The target is an intracellular proteinase inhibitor BsuPI domain-containing protein from a Euryarchaeota archaeon.

Target sequence: MLLVLPTLQGPDRVDPRRGHLVVEMDRTTYGIGELVRFSLYNGKGDAIFLACSAPWVVSRAIEGEWRWVEDHPCEGGAIPLESGATYAASWRSETQNASASLVPVEPGYYRLDVIAFPCPETWDGCRFVDLPAFFWIR

Starting antibody Fv, with heavy (H:) and light (L:) chains each numbered sequentially: VH: EVQLVESGGGLIQPGGSLRLSCAASGLSISDFPMSWVRQAPGKGLEWVSVLRGRGYTYYAGSVKGRFTISRDNSKNTLYLQMNSLRAEDTAVYYCARNNFYYYMDVWGQGTTVTVSS VL: DIQMTQSPSSLSASVGDRVTITCRASQSGFFIYNWYQQKPGKAPKLLIYAADNLHSGVPSRFSGSGSGTDFTLTISSLQPEDFATYYCQQTDFFKSSTFGPGTKVDIK

The predicted pose of the binder on its target:
Amino acid sequence: MLLVLPTLQGPDRVDPRRGHLVVEMDRTTYGIGELVRFSLYNGKGDAIFLACSAPWVVSRAIEGEWRWVEDHPCEGGAIPLESGATYAASWRSETQNASASLVPVEPGYYRLDVIAFPCPETWDGCRFVDLPAFFWIR
Amino acid sequence: EVQLVESGGGLIQPGGSLRLSCAASGLSISDFPMSWVRQAPGKGLEWVSVLRGRGYTYYAGSVKGRFTISRDNSKNTLYLQMNSLRAEDTAVYYCARNNFYYYMDVWGQGTTVTVSS
Amino acid sequence: DIQMTQSPSSLSASVGDRVTITCRASQSGFFIYNWYQQKPGKAPKLLIYAADNLHSGVPSRFSGSGSGTDFTLTISSLQPEDFATYYCQQTDFFKSSTFGPGTKVDIK
Repeated sequence: MLLVLPTLQGPDRVDPRRGHLVVEMDRTTYGIGELVRFSLYNGKGDAIFLACSAPWVVSRAIEGEWRWVEDHPCEGGAIPLESGATYAASWRSETQNASASLVPVEPGYYRLDVIAFPCPETWDGCRFVDLPAFFWIR
Repeated sequence: EVQLVESGGGLIQPGGSLRLSCAASGLSISDFPMSWVRQAPGKGLEWVSVLRGRGYTYYAGSVKGRFTISRDNSKNTLYLQMNSLRAEDTAVYYCARNNFYYYMDVWGQGTTVTVSS
Repeated sequence: DIQMTQSPSSLSASVGDRVTITCRASQSGFFIYNWYQQKPGKAPKLLIYAADNLHSGVPSRFSGSGSGTDFTLTISSLQPEDFATYYCQQTDFFKSSTFGPGTKVDIK
């Protein structure tokens, strides 16, 4: 059986992420203690830079404020992210209790911010951007 | 009202130890990176240390191995344990709240440490 | 280690003058730059964060600019209450910070 598609030639489809830095979450709602997977896609025409291996933070909405939930070491020097490349990471949705033991985070509304330098070089005019993604833990 | 109040400064001989405290009110220190910054008499500001959420710590090279930043969340208090003190550690010590590692937007009024024979 | 310089180390100016203070890092990189004001006997106060964002309550005569290794604080029309020492700060995200040596501004 032969597939014939010659008459379906049209303009190239435009990836809606083209020209943009896009943070994508694997879900918009997670269970308690579930692993949160996310990525930063570089849809721009040039490389961008991440300040380190894990340039992101997690906050929870509490009483109209964003309160810091996740922290981690930010190791190594700057990492280039080439045009069309993806930085992928995950967060085990846990935090320390008063005894310094790891426990699942509280249910609630969360944001994850990826921090990037959206410029091909750090020279001349490059300023960081804070790229949020929002999700629930229920 | 958000406040940071440092204490524990004093006069100490070289080689001695002190522990500084920074009591917070109107904010939870576990919600923000917290820093120590010092200023020697007549000199500029010198960053000393930062404590981040899960207990990650970073130190200026001049104090690494001698100073330890910590906190007690139940007392909402940040600490700086200073060991093997030297004359060049003489300064006013400030604690400060970082706002997501970008800047220090809340400062205490400082506590004075004097290291001399 | 990053070293920071500030220029000038001190200056005297008249009320109404435009004042420019420059901060320079010893190497380029992926850093954030902030500016602080400190009056004698007082704790520092944040003026500018992330190169050019005015902190809440800071007068609009203060502005920041720059990129790479060179960053500038400008006071467009110096006022008597602007007598102070000004510090730039470079922060290496998540990790460490370095202050410049300061610029003392005296009002004539």

Every structure and effect on binding here is predicted rather than measured.

## Variant 1

Q: Does combining H:G53I, H:R54S and H:Y56T in CDR-H2 lose or gain predicted affinity?

A: It loses a great deal, so the start remains the current lead. Originally, H:Gly53 hydrogen-bonds through its backbone to target Asp71, H:Arg54 forms a salt bridge with Glu70, and H:Tyr56 lies against Asp71, His72 and Pro73. The variant cannot be placed reliably, leaving the cause uncertain.

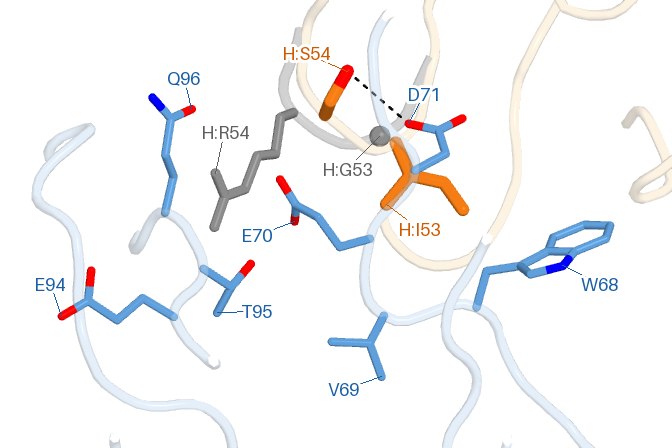
H:R54S and H:G53I (old side chains gray, new orange) beside target Glu70 and Asp71 (blue). Dashes in these pictures mark polar contacts in a single prediction; the text follows the consensus of the predictions, so the two can differ.

## Variant 2

Q: Are H:Y56R, H:F100P and L:F94W predicted to strengthen or weaken binding?

A: They are predicted to strengthen it, and all carry forward. H:Arg56 trades some aromatic packing for a salt bridge and hydrogen bond with target Asp71. In CDR-H3, proline preserves the contact with target Trp68. In CDR-L3, the larger L:Trp94 keeps target Val57 and Cys74 while reaching Pro55, Asp71 and Ile115. Charge pairing and broader packing may both contribute.

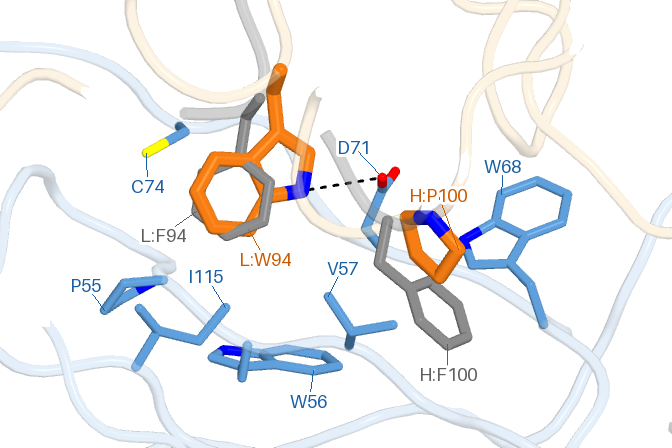
L:F94W and H:F100P with target Pro55, Val57, Trp68 and Cys74.

## Variant 3

Q: Would H:P33R with H:N98I make a stronger or weaker candidate?

A: Neither; predicted binding is similar, and the current lead stays. In CDR-H1, H:Arg33 retains proline's contact with target Trp68 and pairs with Asp71. Previously unengaged, H:98 in CDR-H3 bonds to target Trp68 through its backbone. However, the binder shifts and H:Arg54 loses contacts, perhaps cancelling the gains.

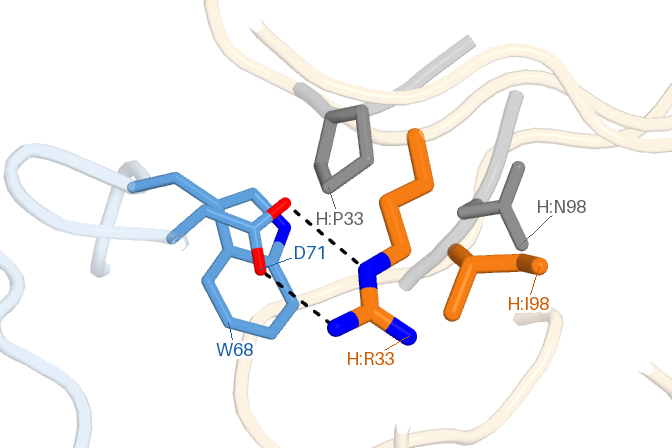
H:P33R and H:N98I with target Trp68 and Asp71.

## Variant 4

Q: Do H:D31S, H:G55K, H:Y58F and L:F30L lower or raise predicted affinity?

A: They lower it and are dropped. In CDR-L1, leucine keeps target Ala78 and Phe117 but loses Phe49, which may prefer an aromatic partner. H:55 loses its backbone bond to target Gln96, the faint contacts at H:31 and H:58 dwindle, and the binder shifts.

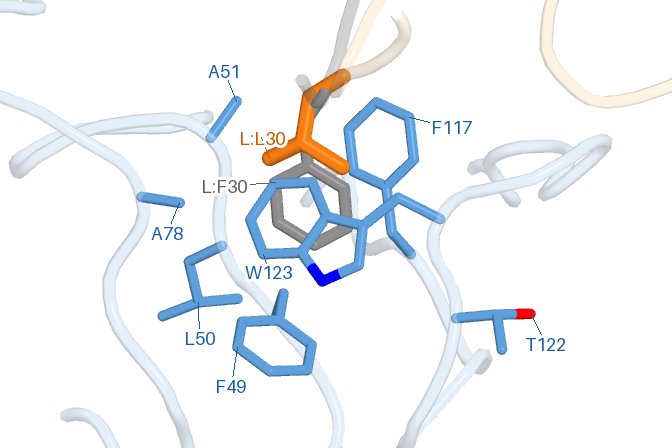
L:F30L among target Phe49, Ala78 and Phe117.

## Variant 5

Q: Should H:G53I, H:N98I and L:K95R strengthen or weaken modelled binding?

A: They strengthen it, giving a new current lead. Where glycine only grazes the surface, H:Ile53 rests against target Trp68, Val69 and Asp71, plausibly filling space, and adds a backbone bond to Asp71. The H:Ile98 backbone again bonds to target Trp68, and as the binder shifts, H:Arg97 pairs with Glu65. L:95 loses its salt bridge to target Glu75. Both heavy-chain replacements appear in earlier discarded variants, so context seems to matter.

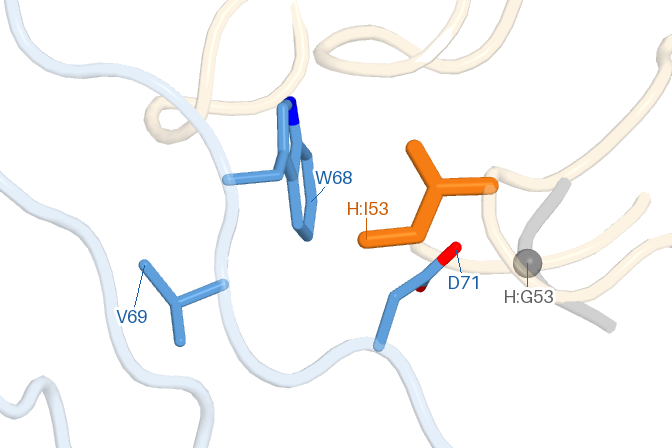
H:G53I near target Trp68, Val69 and Asp71, with the old binder overlaid on the new pose.

## Variant 6

Q: Is the candidate with H:P33R and H:Y102F stronger or weaker?

A: Stronger, by prediction, and both replacements are kept. H:Arg33 again adds a salt bridge to target Asp71 while holding Trp68. In CDR-H3, H:Phe102 meets target Val57, Trp68 and Ile115 just as tyrosine does. The new charge pair may help, as may removing a hydroxyl from this hydrophobic patch.

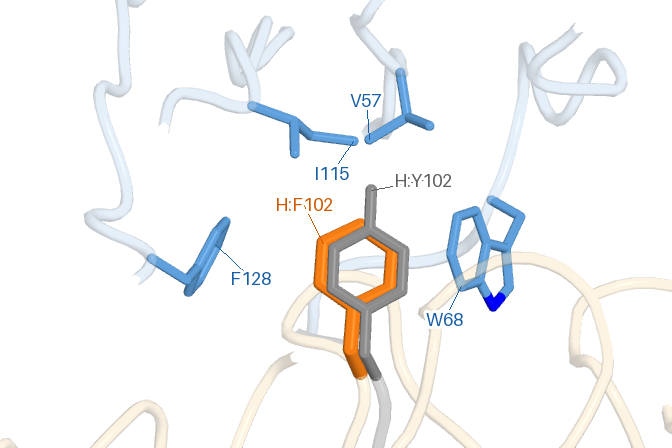
H:Y102F with target Val57, Trp68 and Ile115.

## Variant 7

Q: With H:F32Q, H:R56M, H:Y101H and L:F93D, is predicted affinity lost or gained?

A: It is lost, and the current lead stands. Glutamine at H:32 loosens packing against target Arg67 and Trp68, while aspartate at L:93 gives up Ala51, Ile115 and Phe117. Polar groups probably cover these surfaces less well than rings. H:His101 keeps the hydrogen bond to target Arg111 but not Trp66, and H:Met56 packs more firmly against Pro73.

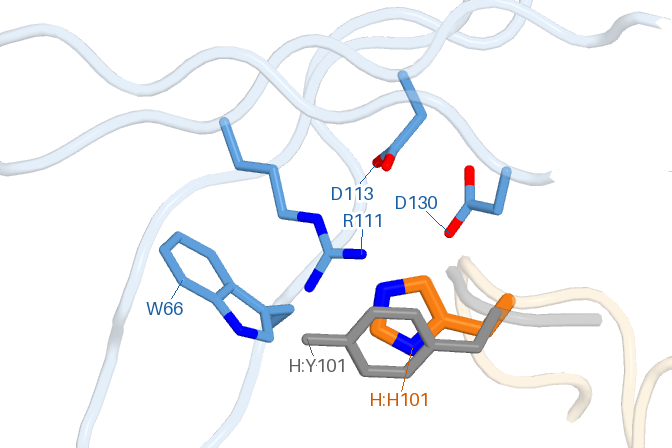
H:Y101H beside target Trp66 and Arg111.

## Variant 8

Q: Are H:R54H, L:F30G and L:W94V expected to strengthen or weaken binding?

A: They are expected to weaken it, and none is kept. H:His54 touches target Asp71 and Gln96 but forfeits the Glu70 salt bridge. L:Gly30 has no ring to lay against target Phe49, Ala78 and Phe117, and L:Val94 only brushes Cys74, where tryptophan packs. Any of these losses could matter.

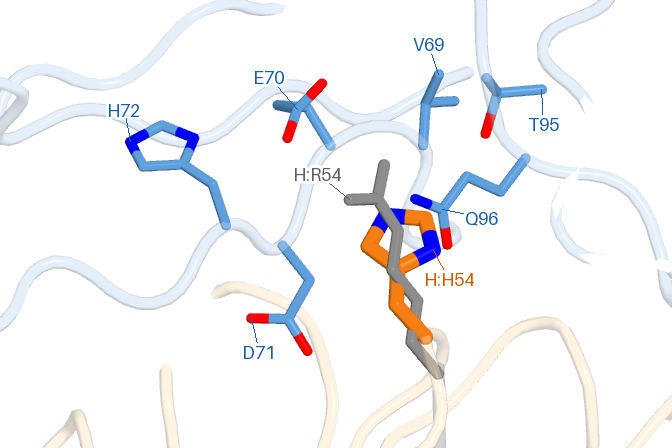
H:R54H near target Glu70, Asp71 and Gln96.

## Variant 9

Q: Would H:R33K, H:I98D, H:N99A and H:Y101I yield a stronger or weaker candidate?

A: Far weaker, as modelled, so the current lead stays. Despite its positive charge, H:Lys33 loses the salt bridge to target Asp71, suggesting that arginine's reach matters. H:Asp98 loses the backbone bond to target Trp68, and H:Ile101 loses tyrosine's bonds to Trp66 and Arg111. H:99 remains peripheral.

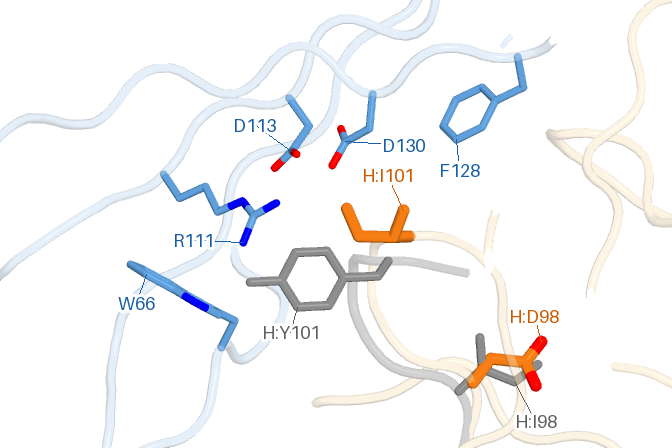
H:Y101I and H:I98D with target Trp66, Arg111 and Asp130.

## Variant 10

Q: Does pairing H:I29L with H:R52G lose or gain predicted affinity?

A: Neither, and the pair is not adopted. H:29 has no stable target contact either way. In CDR-H2, glycine removes arginine's salt bridge to target Asp71 and its bonds to the Asp71 and His72 backbone. H:Ile53 regains its bond to target Asp71, which may compensate.

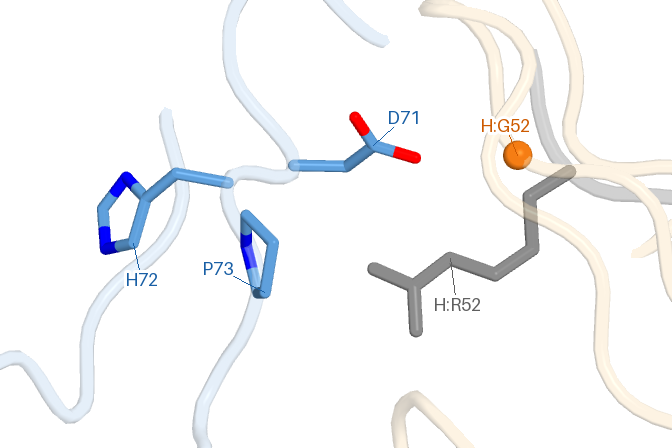
H:R52G beside target Asp71, His72 and Pro73.

## Variant 11

Q: Do H:F32L, H:R52K, H:P100N and H:Y101F strengthen or weaken computed binding?

A: They weaken it greatly and are discarded. H:Leu32 only skims target Arg67 and Trp68, where phenylalanine packs. Lacking a hydroxyl, H:Phe101 loses the bonds to target Trp66 and Arg111. H:Asn100 bonds to target Ser59 but loses Arg67, while H:Lys52 preserves the Asp71 salt bridge. A looser fit along target Trp66 to Trp68 is a plausible cause.

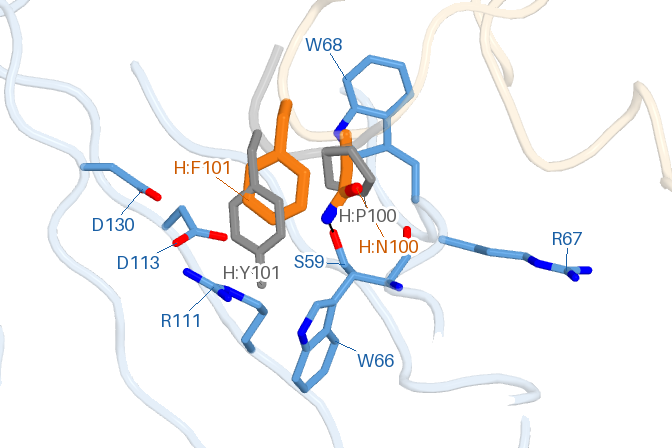
H:P100N and H:Y101F with target Ser59, Trp66, Trp68 and Arg111.

## Variant 12

Q: Is a candidate carrying H:R52G, H:N99A, H:Y101L and L:T91D stronger or weaker?

A: It is predicted to be stronger and becomes the current lead. H:Leu101 leaves target Trp66 and Arg111 to lie against Asp113 and Asp130. H:Gly52 sheds arginine's bonds, while H:Ile53 bonds to target Asp71 and H:Arg54 gains Glu94 and Gln96. H:99 still grazes target Trp68, and L:91 remains unengaged. These contacts do not clearly explain the gain.

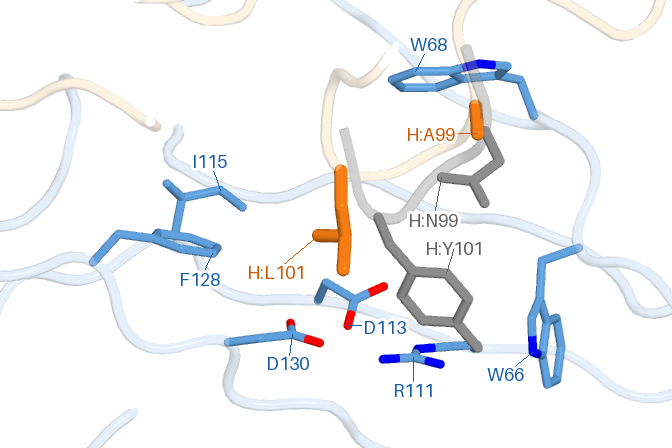
H:Y101L and H:N99A with target Trp68, Asp113 and Asp130.

## Variant 13

Q: Does predicted affinity fall or rise with H:G52D, H:Y58R, H:I98D and L:F31T?

A: It falls, and the current lead holds. Unlike glycine, H:Asp52 presses a negative charge against target Asp71, probably causing repulsion. H:Asp98 retains the backbone bond to target Trp68, H:Arg58 loses a faint contact with Pro73, and L:31 stays marginal.

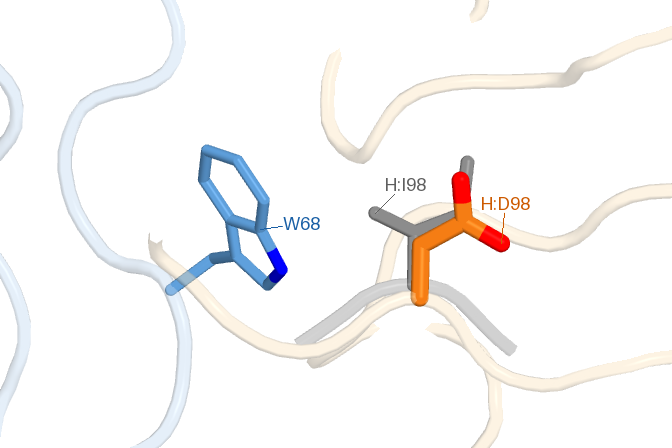
H:I98D beside target Trp68.

## Variant 14

Q: Are H:I98P, H:L101A, L:F31Y and L:W94F predicted to strengthen or weaken binding?

A: They are predicted to weaken it sharply and are dropped. No dependable structure emerges, so explanations are tentative. Proline may disrupt the H:98 backbone bond to target Trp68. Smaller residues may also sacrifice H:Leu101's contacts with target Asp113 and Asp130, and L:Trp94's broad coverage around Pro55, Val57 and Cys74.

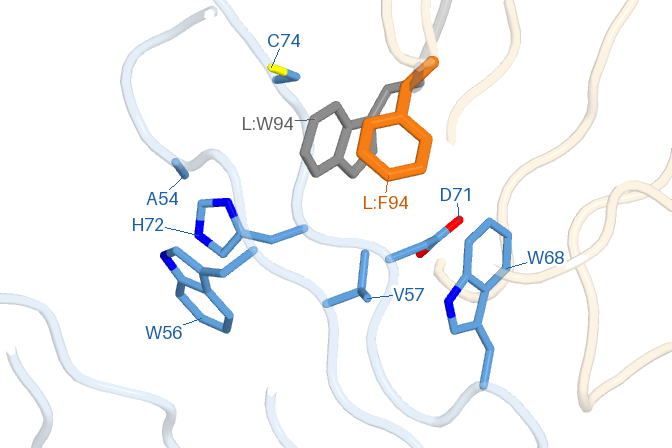
L:W94F with target Val57, Asp71 and Cys74.

## Variant 15

Q: Would H:D31W, H:R97H, H:F102L and L:D52W give a stronger or weaker candidate?

A: Much weaker, by prediction, and none carries forward. H:Asp31, H:Arg97 and L:Asp52 (CDR-L2) form salt bridges with target Arg67, Glu65 and Arg127 respectively, and all disappear. The tryptophans touch those arginines but offer no opposite charge. H:Leu102 also loses target Val57 and Trp68, so lost packing may share the blame.

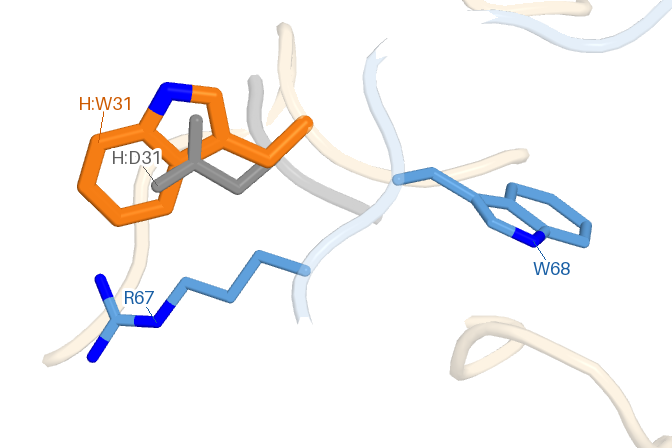
H:D31W beside target Arg67 and Trp68.

## What the predictions favor

Variant 12 is the best overall, with far better predicted binding than the start. It carries H:P33R, H:R52G, H:G53I, H:Y56R, H:N98I, H:N99A, H:F100P, H:Y101L, H:Y102F, L:T91D, L:F94W and L:K95R.

Final sequence: VH: EVQLVESGGGLIQPGGSLRLSCAASGLSISDFRMSWVRQAPGKGLEWVSVLGIRGRTYYAGSVKGRFTISRDNSKNTLYLQMNSLRAEDTAVYYCARIAPLFYMDVWGQGTTVTVSS VL: DIQMTQSPSSLSASVGDRVTITCRASQSGFFIYNWYQQKPGKAPKLLIYAADNLHSGVPSRFSGSGSGTDFTLTISSLQPEDFATYYCQQDDFWRSSTFGPGTKVDIK

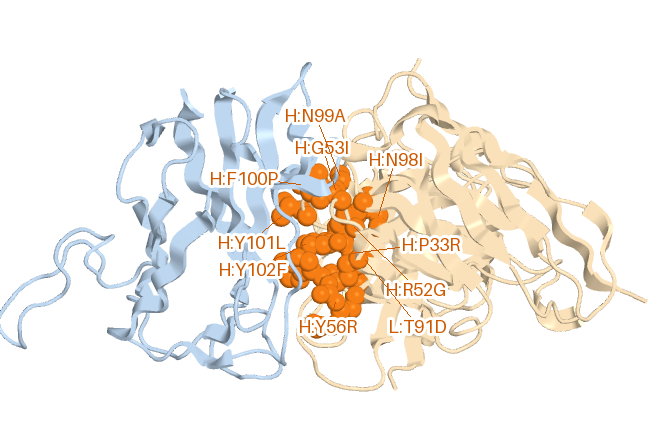
The final complex, with the target pale blue, the binder pale orange and side chains differing from the start as orange spheres.

The predictions favor surrounding target Trp68 with nonpolar side chains: rings at H:32 and H:102, isoleucine at H:53 and proline at H:100, supported by a backbone bond from H:98. They also favor aromatic L:Phe30, L:Phe93 and L:Trp94 over the target surface that includes Phe49, Phe117, Ile115 and Val57.

Around this packing, they favor complementary charges: arginines at H:33, H:54 and H:97 for target Asp71, Glu70 and Glu65, and aspartates at H:31 and L:52 for target Arg67 and Arg127. Because replacements come in groups, each preference is an inference. Together they argue against shrinking these aromatic residues, breaking these charge pairs or placing an acid beside target Asp71.